Fitting a minibinder to a trichome birefringence-like domain

A site made of a β-strand edge flanked by helices poses a double chemical problem. Its backbone offers hydrogen bonds that demand a precisely aligned partner, while its nonpolar side chains form an uneven surface to cover. Here the site belonged to a trichome birefringence-like C-terminal domain-containing protein from Mesangiospermae, and the partner was an 81-residue minibinder. Every structure was predicted, and every binding outcome was inferred from those structures rather than measured.

Target sequence: MLFFEKGQPVIPPIPPDVGLDKVLKSMILFVEKRMRPGGIEFFRTQSPRHFEGGDWDQGGSCPRVRPFSSEQVEGLFSLENNGTNVESRLVNQHLFQALNGSNFHILDITHLSEFRGDAHPSTAGGKRHDDCMHWCLPGMTDTWNDLFIMHLDSIKIVVAGVDYIDLTQCSH

Starting binder: QIVVLSLQMIPTPGGYIFKLPVVFFDDDDDDPEIVYWYFQYDKDGNFTEYKVEFEDDDEEIRMTFDKDGNLLELEIEEKDN

Predicted complex (target, then binder):
């Protein structure tokens, strides 16, 4: 297990200036240093929140029953449009910078999830409150898992495709 | 071995938390394992403590450390079968 040696937990280095960039860099380096040879690292991008009319602590809600249009997405999430939910794209900018030059593959689920403001637990679905930062099950997270499997197959297909193609083509 | 990281920034009344779930898929075991890392900040943006949470088939384990890495709390909770 990555976080244990000789039955004791391994503590990652605490950065002296602990902000978003420092946490990202420290955890990326910690994982890379401890990965087994041939191991594969992914970092999943931000899961967007769909609060409208206020943030989570200001009476915001996610009342949509249909996916957003592209214009609606940009209205909520774009920094250039002074969106109300820009944090996910902002954190992603920091994440992409921190991952640059690392061994991590990126599982990029943010933009496809931005369209699904209708996929959260909501009062329209019988909940007492809207929860615009968690996802209904089944739903969006199953799509993320499907995307993850596709990335894994692409990696395996490149390696196995060389061996598999050579095996089948040699017999022809 | 496959590892998937993510990061959430979670506001709290006393500050905020960076939560990093770390999911492990290992060819030795059937089920994935999850280790949660939490980095706690106060309302002024100072790092105050961090936590590590994980579980196996039998137990849930939670460790809390101060900003200098000293263990403050250790909780081990047995799962019911």
């Amino acid at each position: 297990m990555l976080f244990f040696e000789k039955g004791q937990p391994v503590i990652p280095p605490i950065p002296p200036d602990v902000g978003l960039d420092k946490v990202l860099k420290s955890m990326i380096l910690f994982v890379e240093k401890r990965m087994r040879p041939g191991g594969i690292e992914f970092f999943r991008t931000q899961s967007p929140r769909h609060f409208e009319g206020g943030d989570w602590d200001q009476g915001g809600s996610c009342p949509r029953v249909r996916p957003f249009s592209s214009e609606q997405v940009e209205g909520l999430f774009s920094l250039e449009n002074n969106g109300t939910n820009v944090e996910s794209r902002l954190v992603n900018q920091h994440l992409f910078q921190a991952l640059n030059g690392s061994n991590f593959h990126i599982l990029d689920i943010t933009h496809l999830s931005e369209f699904r403001g209708d996929a959260h637990p909501s009062t329209a679905g019988g909940k007492r409150h809207d929860d615009c930062m968690h996802w209904c099950l089944p739903g969006m997270t199953d799509t993320w898992n499907d995307l993850f499997i596709m990335h894994l197959d692409s990696i395996k297909i490149v390696v196995a495709g060389v061996d598999y193609i050579d095996l089948t083509q040699c017999s022809h | 071995q496959i590892v998937v990281l993510s990061l959430q920034m979670i506001p709290t009344p006393g500050g905020y938390i960076f939560k990093l779930p770390v999911v492990f898929f290992d060819d030795d075991d059937d089920d994935p394992e999850i280790v949660y890392w939490y980095f706690q900040y106060d309302k002024d943006g100072n790092f105050t403590e961090y936590k590590v949470e994980f579980e196996d088939d039998d137990e849930e384990i939670r460790m809390t450390f101060d900003k200098d890495g000293n263990l403050l709390e250790l909780e081990i909770e047995e799962k019911d079968n």

Initially, the binder's first strand paired with the target backbone at Ile40, Phe42 and Arg44, while binder Phe18, Leu20, Trp37 and Phe39 lay against a target helix. Each design was made from the reference, the best design so far, and compared with it. Substitutions always refer to the binder.

For Leu5Lys and Phe25Trp, the model expected binding to fall sharply. Binder Leu5, on the first strand, had nestled among target Val31, Phe43 and Phe104, and binder Phe25 had met target Phe148. The variant could not be placed reliably. Burying a lysine's charge was a plausible cause, although the larger tryptophan may have contributed.

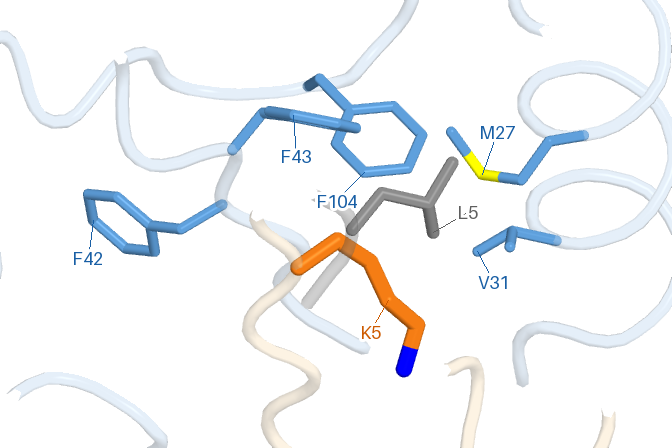
Leu5Lys near target Val31, Phe43 and Phe104, with the old side chain gray, the new one orange and target residues blue. Dashes in these pictures mark polar contacts in a single prediction; the text goes by what most predictions agree on, which may be fewer bonds.

Ile2Leu, Glu33Leu and Val35Ala had no clear effect on predicted binding. Binder Leu2 kept the contacts with target Phe148 and Leu152 and added Ile40 and Phe42. On the fourth strand, binder Leu33 and Ala35 reached target Met1 and Phe3, respectively. Binder Phe24 and Phe25 lost their contacts, however, which may have offset the gains. The substitutions were not kept.

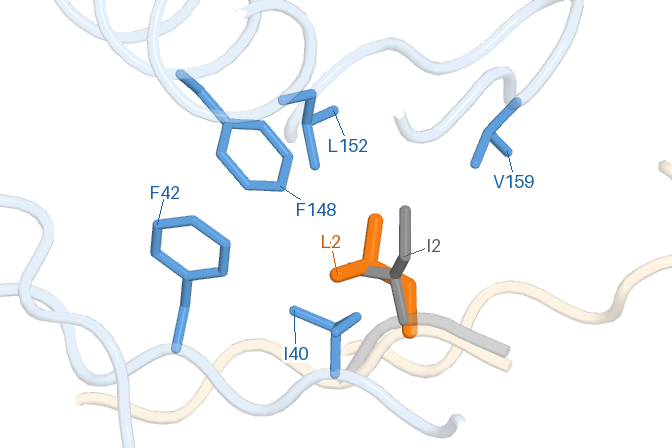
Ile2Leu beside target Ile40, Phe42, Phe148 and Leu152.

With Val3Ala, Val4Lys and Phe24Arg, the modelled association seemed to deteriorate greatly. Binder Val3 had rested on target Met35, Val4 on target Phe42 and Phe148, and Phe24 on target Phe3. No dependable arrangement emerged afterward. Shrinking one nonpolar side chain and putting charges in place of the others probably suited this oily surface poorly, but no single substitution could be blamed.

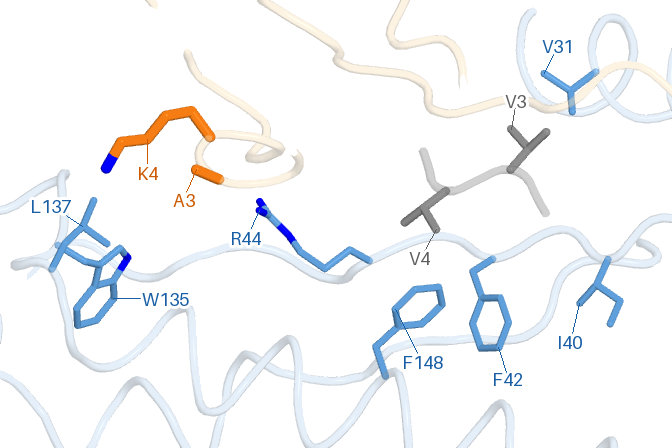
Val3Ala and Val4Lys, laid onto the earlier pose, near target Ile40, Phe42 and Phe148.

After Leu7Met and Phe54Tyr, the complex was predicted to stay about as stable as before, so the reference stood. In the loop after the first strand, binder Met7 still touched target Leu20 and Phe43 and kept its backbone hydrogen bond to target Gln46, but left target Leu24. The flexible, nonpolar methionine seemed an adequate stand-in. Binder position 54 made no lasting contact in either form.

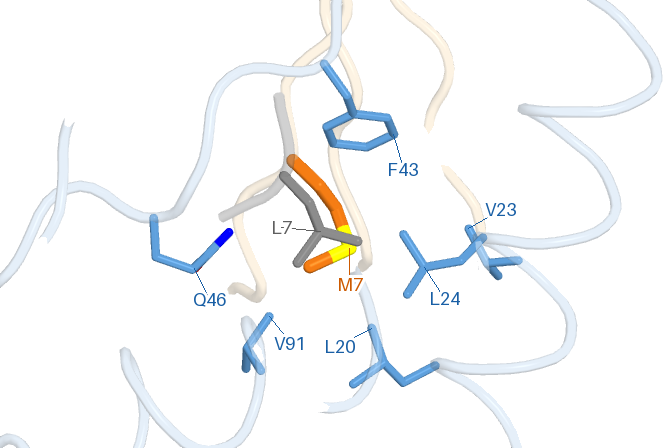
Leu7Met among target Leu20, Leu24, Phe43 and Gln46.

With Gln1Phe, Val3His and Lys67Arg in place, the binder was predicted to underperform the reference. Strand pairing survived, but binder positions 1 and 3 both left target Met35, and Phe1 lacked glutamine's hydrogen bond to the backbone of target Arg36. Binder His3 met target Leu2 instead, Arg67 only grazed target Asp17, and Phe25 left target Phe148. Poorer coverage around target Met35 may have been part of the cost.

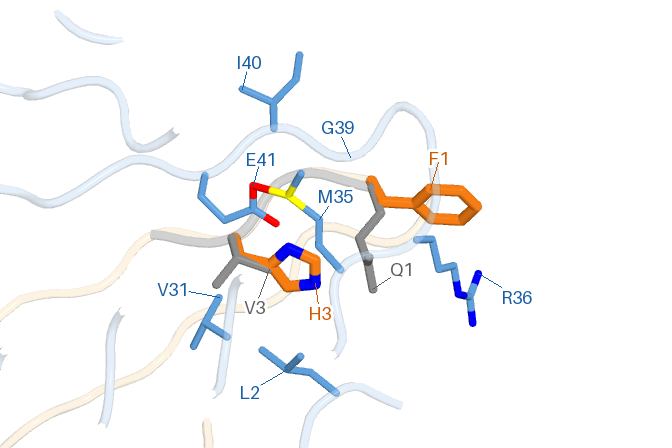
Val3His and Gln1Phe near target Leu2, Met35, Arg36 and Ile40.

Following Leu20Trp and Phe24Val, the binder was expected to bind about as tightly as the reference, which was retained. On the third strand, binder Leu20 had touched only target Met27, whereas tryptophan also covered target Val23, Leu24 and Phe43. Binder Val24 kept target Phe3 and added Leu2. Meanwhile binder Leu5 and Leu7 gave up helix contacts, suggesting that packing had merely been redistributed.

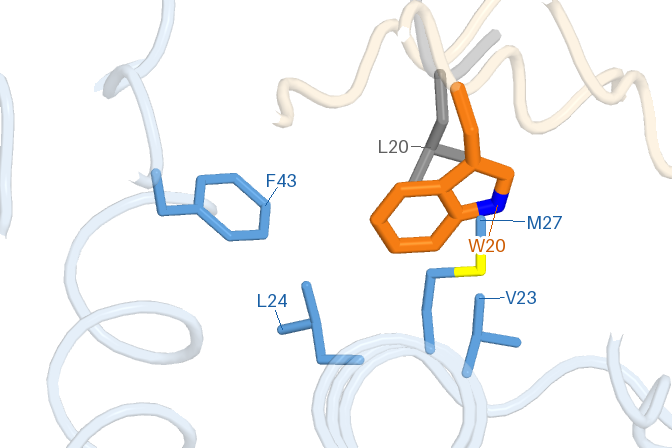
Leu20Trp beside target Val23, Leu24, Met27 and Phe43.

For Phe18Ser, Glu33Ile and Tyr50Ile, the model expected binding to fall steeply, and it found no convincing placement. Binder Phe18 had covered target Gly19, Leu20 and Val23, Tyr50 had leaned on target Ile11 and Ile14, and Glu33 had only brushed target Met1. A ring can lie close against a helix at a glycine, and a small polar serine would probably leave that patch bare, though the other substitutions may also have mattered.

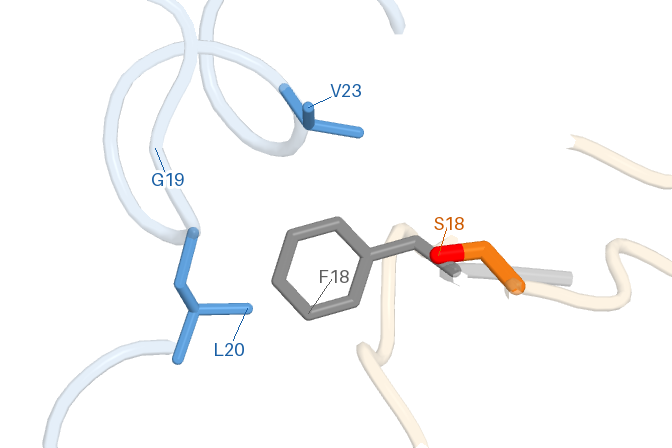
Phe18Ser, laid onto the earlier pose, beside target Gly19, Leu20 and Val23.

Leu5Val, Asp26Glu and Phe47Asp weakened predicted binding. Binder Val5 kept its strand pairing but traded target Val31 for Met27, and Glu26 preserved the salt bridge to target Arg36. Binder loop position 47 exchanged packing on target Ile14 for a salt bridge with target Lys22. The binder shifted, and its Val4 left target Phe42. Salt bridges compete with water, so the new one may have repaid little of the lost packing.

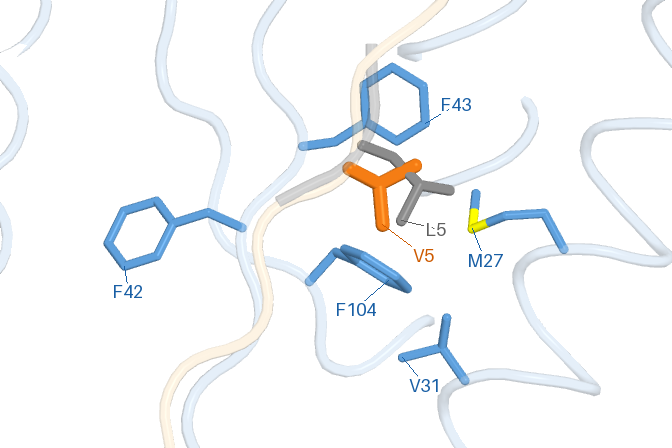
Leu5Val among target Met27, Val31, Phe43 and Phe104.

With Phe18Asn, Tyr41Val and Phe54Met, the computed association seemed to deteriorate severely, leaving no trustworthy pose. Binder Phe18 and Tyr41 had together covered target Val18, Gly19, Leu20 and Val23, while binder Phe54 had no regular partner. Another polar replacement at position 18 thus hinted, without proving it, that this end of the target helix needed nonpolar cover.

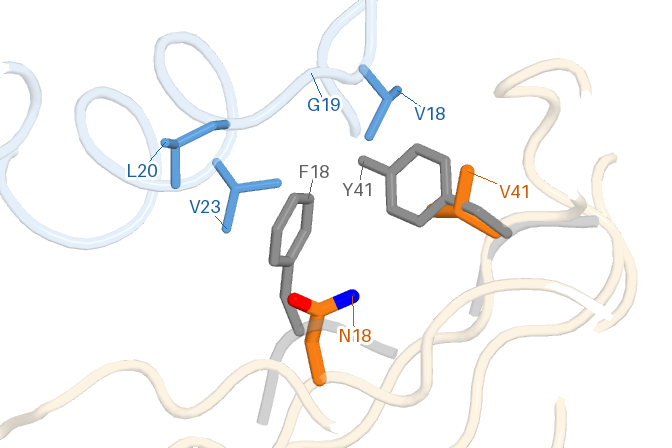
Tyr41Val and Phe18Asn, laid onto the earlier pose, near target Val18, Gly19, Leu20 and Val23.

After Ile2Trp and Phe54Tyr, the modelled complex held much as before, and neither substitution was kept. Binder Trp2 retained target Phe148 and Leu152 and added Ile40, while binder Phe25 left target Phe148 and Tyr54 stayed unengaged. Position 2 apparently had room for a large ring but little use for it.

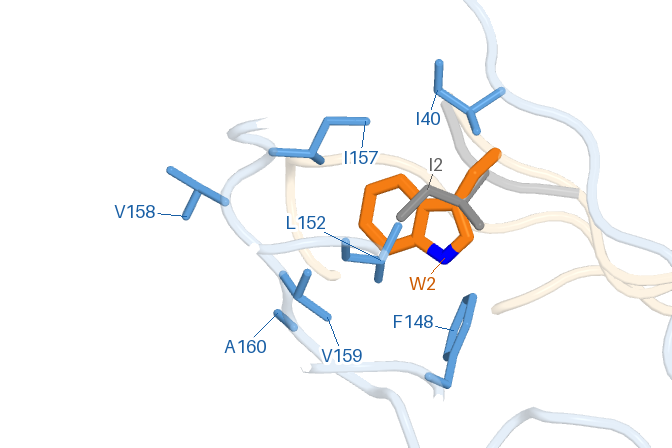
Ile2Trp, with the old binder laid onto the new pose, near target Ile40, Phe148 and Leu152.

With Leu5Val, Met9Gln and Val35Ile in place, the binder appeared in the prediction to match the reference, without replacing it. Binder Val5 lost target Val31 but held target Phe43, Phe104 and the strand pairing. Binder Gln9 skimmed target Val91, and Ile35 reached target Phe3. Valine was therefore tolerable at position 5, suggesting that its earlier setback depended on the accompanying substitutions.

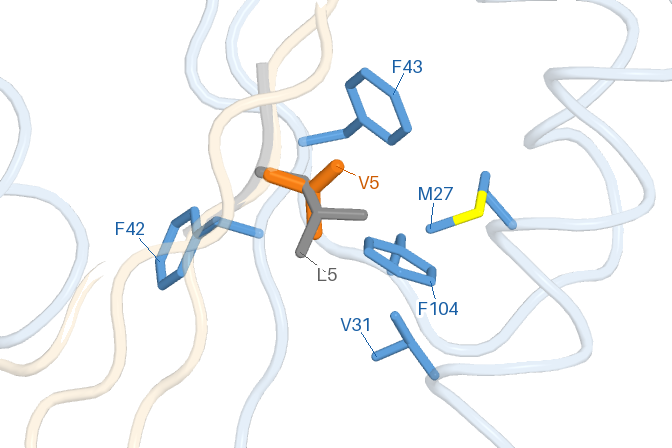
Leu5Val beside target Val31, Phe42, Phe43 and Phe104.

Following Phe47Trp and Asp68Phe, the binder was expected to bind about as tightly as the reference, still the starting design. Both loop positions had touched target Ile14, position 68 only faintly, and neither new ring found a steady partner. Binder Tyr50 and Phe65 also left target Ile11, so this target loop seemed to contribute little.

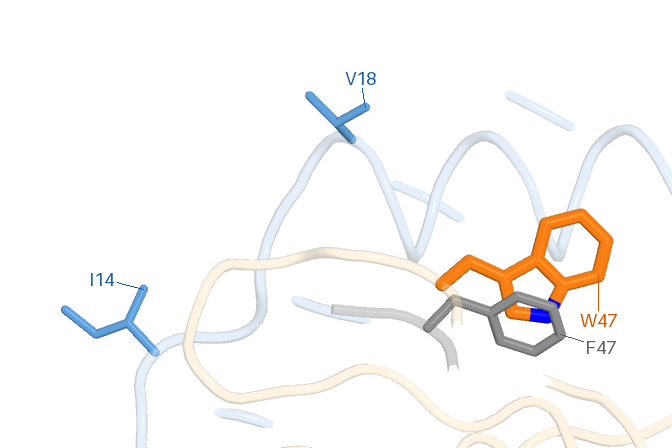
Phe47Trp near target Ile14 and Val18.

For Leu7Ile and Gln8Glu, the model expected binding to rise. Binder Ile7 kept target Leu24, Phe43 and the backbone hydrogen bond to Gln46, but lost target Leu20. Position 8 had no stable contact before or after. Binder Leu20 gained target Val23, while binder Phe24, Phe47 and Tyr50 shed contacts. These changes did not explain the improvement, although β-branched isoleucine might have restrained the loop. Both substitutions were carried forward in the new reference.

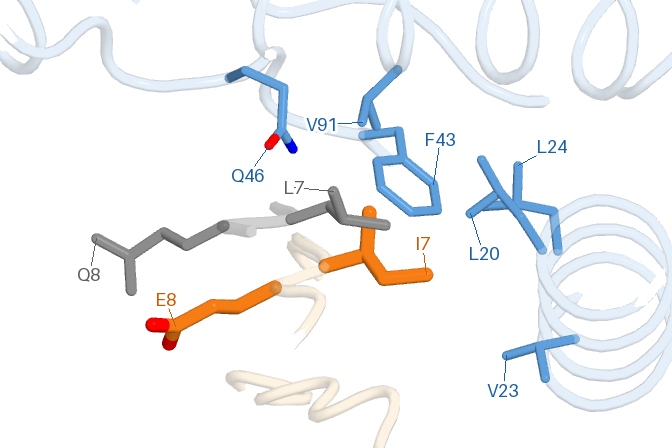
Leu7Ile and Gln8Glu with target Leu20, Leu24, Phe43 and Gln46.

Ile7Met, Phe18Asn and Trp37Tyr weakened predicted binding relative to this reference. Binder Met7 regained target Leu20 but lost the hydrogen bond to target Gln46, and Tyr37 kept target Met27 while exchanging Phe30 for Pro12. Binder Asn18 held none of the ring's helix contacts. That loss fitted the earlier polar replacements there, though its effect again was not isolated.

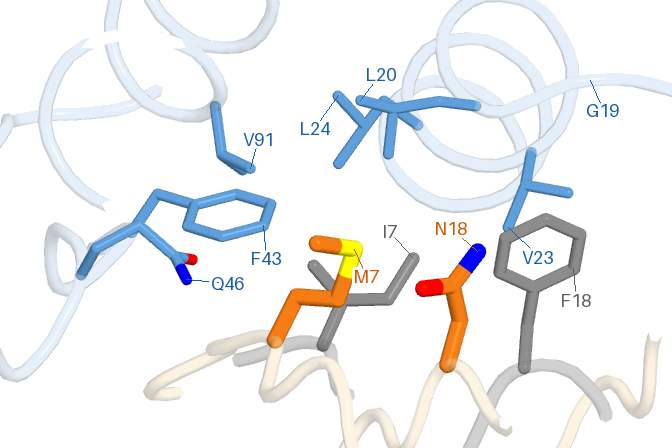
Ile7Met and Phe18Asn near target Gly19, Leu20, Val23 and Gln46.

With Gln1Tyr, Pro11Phe and Trp37Phe, the predicted association seemed to deteriorate. Binder Tyr1 reproduced glutamine's contacts, Phe37 stayed on target Met27 and Phe30, and Phe11 scarcely reached target Pro13. The salt bridge between binder Asp26 and target Arg36 disappeared, but the contacts otherwise offered little explanation.

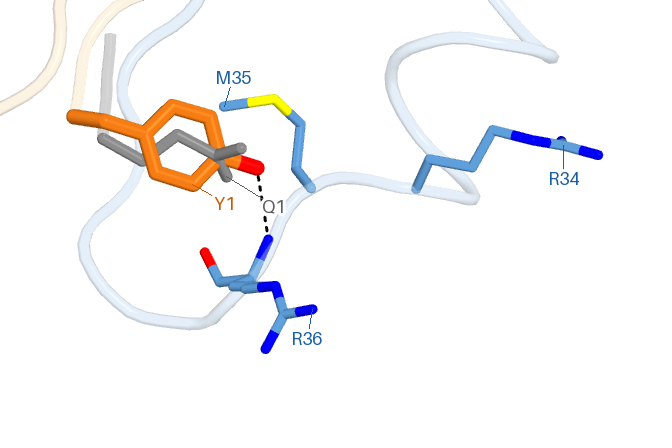
Gln1Tyr beside target Arg34, Met35 and Arg36.

Owing to Gln1Met, Val4Leu and Tyr50Leu, the complex was predicted to strengthen. The binder shifted, and its Met1 kept only the backbone pairing with target Ile40, releasing target Met35 and Arg36. Binder Leu4 touched target Phe42 and Phe148, as valine had, and position 50 remained unengaged. Leucine may have filled the space by those rings better, but the credit belonged to the set. Binder Asp26 again lost its salt bridge, which thus seemed dispensable. This design became the reference.

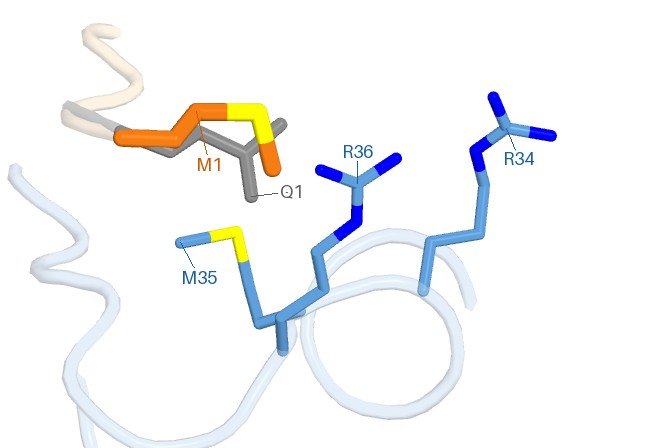
Gln1Met beside target Arg34, Met35 and Arg36.

With Ile2Thr, Leu20Phe and Trp37Phe in place, the modelled binder appeared to match the reference, which stayed unchanged. Binder Thr2 kept target Phe148 and traded Leu152 for Ile40. Binder Phe20 added target Leu24 and Phe43 to Val23 and Met27, while binder Phe37 preserved tryptophan's contacts. As before, a design with broader aromatic packing at position 20 showed no net gain.

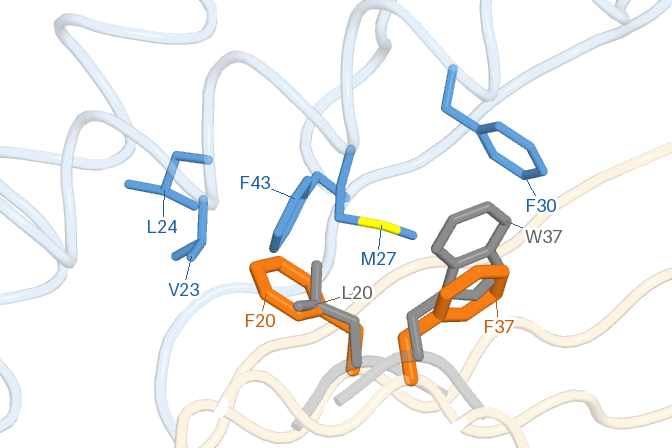
Leu20Phe and Trp37Phe near target Val23, Leu24, Met27, Phe30 and Phe43.

The best design overall carried Gln1Met, Val4Leu, Leu7Ile, Gln8Glu and Tyr50Leu. Its interface was modelled with confidence, and it was predicted to bind better than the starting binder.

Final binder: MIVLLSIEMIPTPGGYIFKLPVVFFDDDDDDPEIVYWYFQYDKDGNFTELKVEFEDDDEEIRMTFDKDGNLLELEIEEKDN

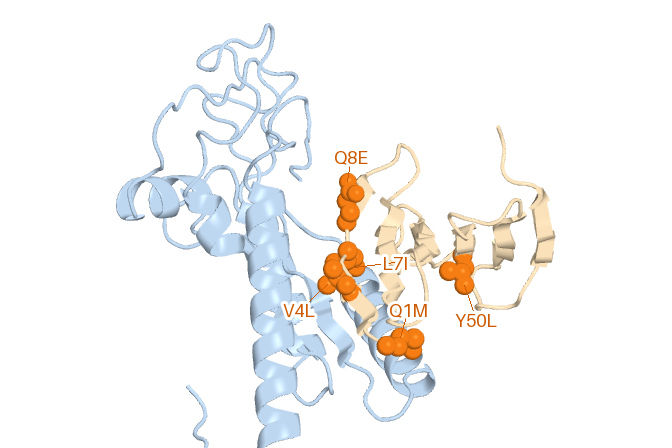
The whole final complex, with the target pale blue, the binder pale orange and side chains that differ from the start as orange spheres.

For this target, the predictions favored a strand whose positions 1, 3 and 5 paired with the backbone of target Ile40, Phe42 and Arg44, with nonpolar side chains on both faces. In the best design, binder Ile2 and Leu4 met target Phe148, Val3 met target Met35, and Leu5 and Ile7 met target Phe43, with Ile7 also bonding through its backbone to target Gln46. The predictions likewise favored nonpolar cover for the target helix from Gly19 to Phe30, supplied by binder Phe18 together with Leu20, Trp37, Phe39 and Tyr41.

They disfavored designs with lysine at binder position 4 or 5, or a small polar residue at 18, although each came with other substitutions. Larger rings at binder positions 2 and 20 were tolerated without evident benefit, and contacts with target Ile11 and Ile14 or a salt bridge to target Arg36 appeared optional. Preserving the paired strand and its nonpolar surroundings seemed to matter more to predicted binding than adding contacts.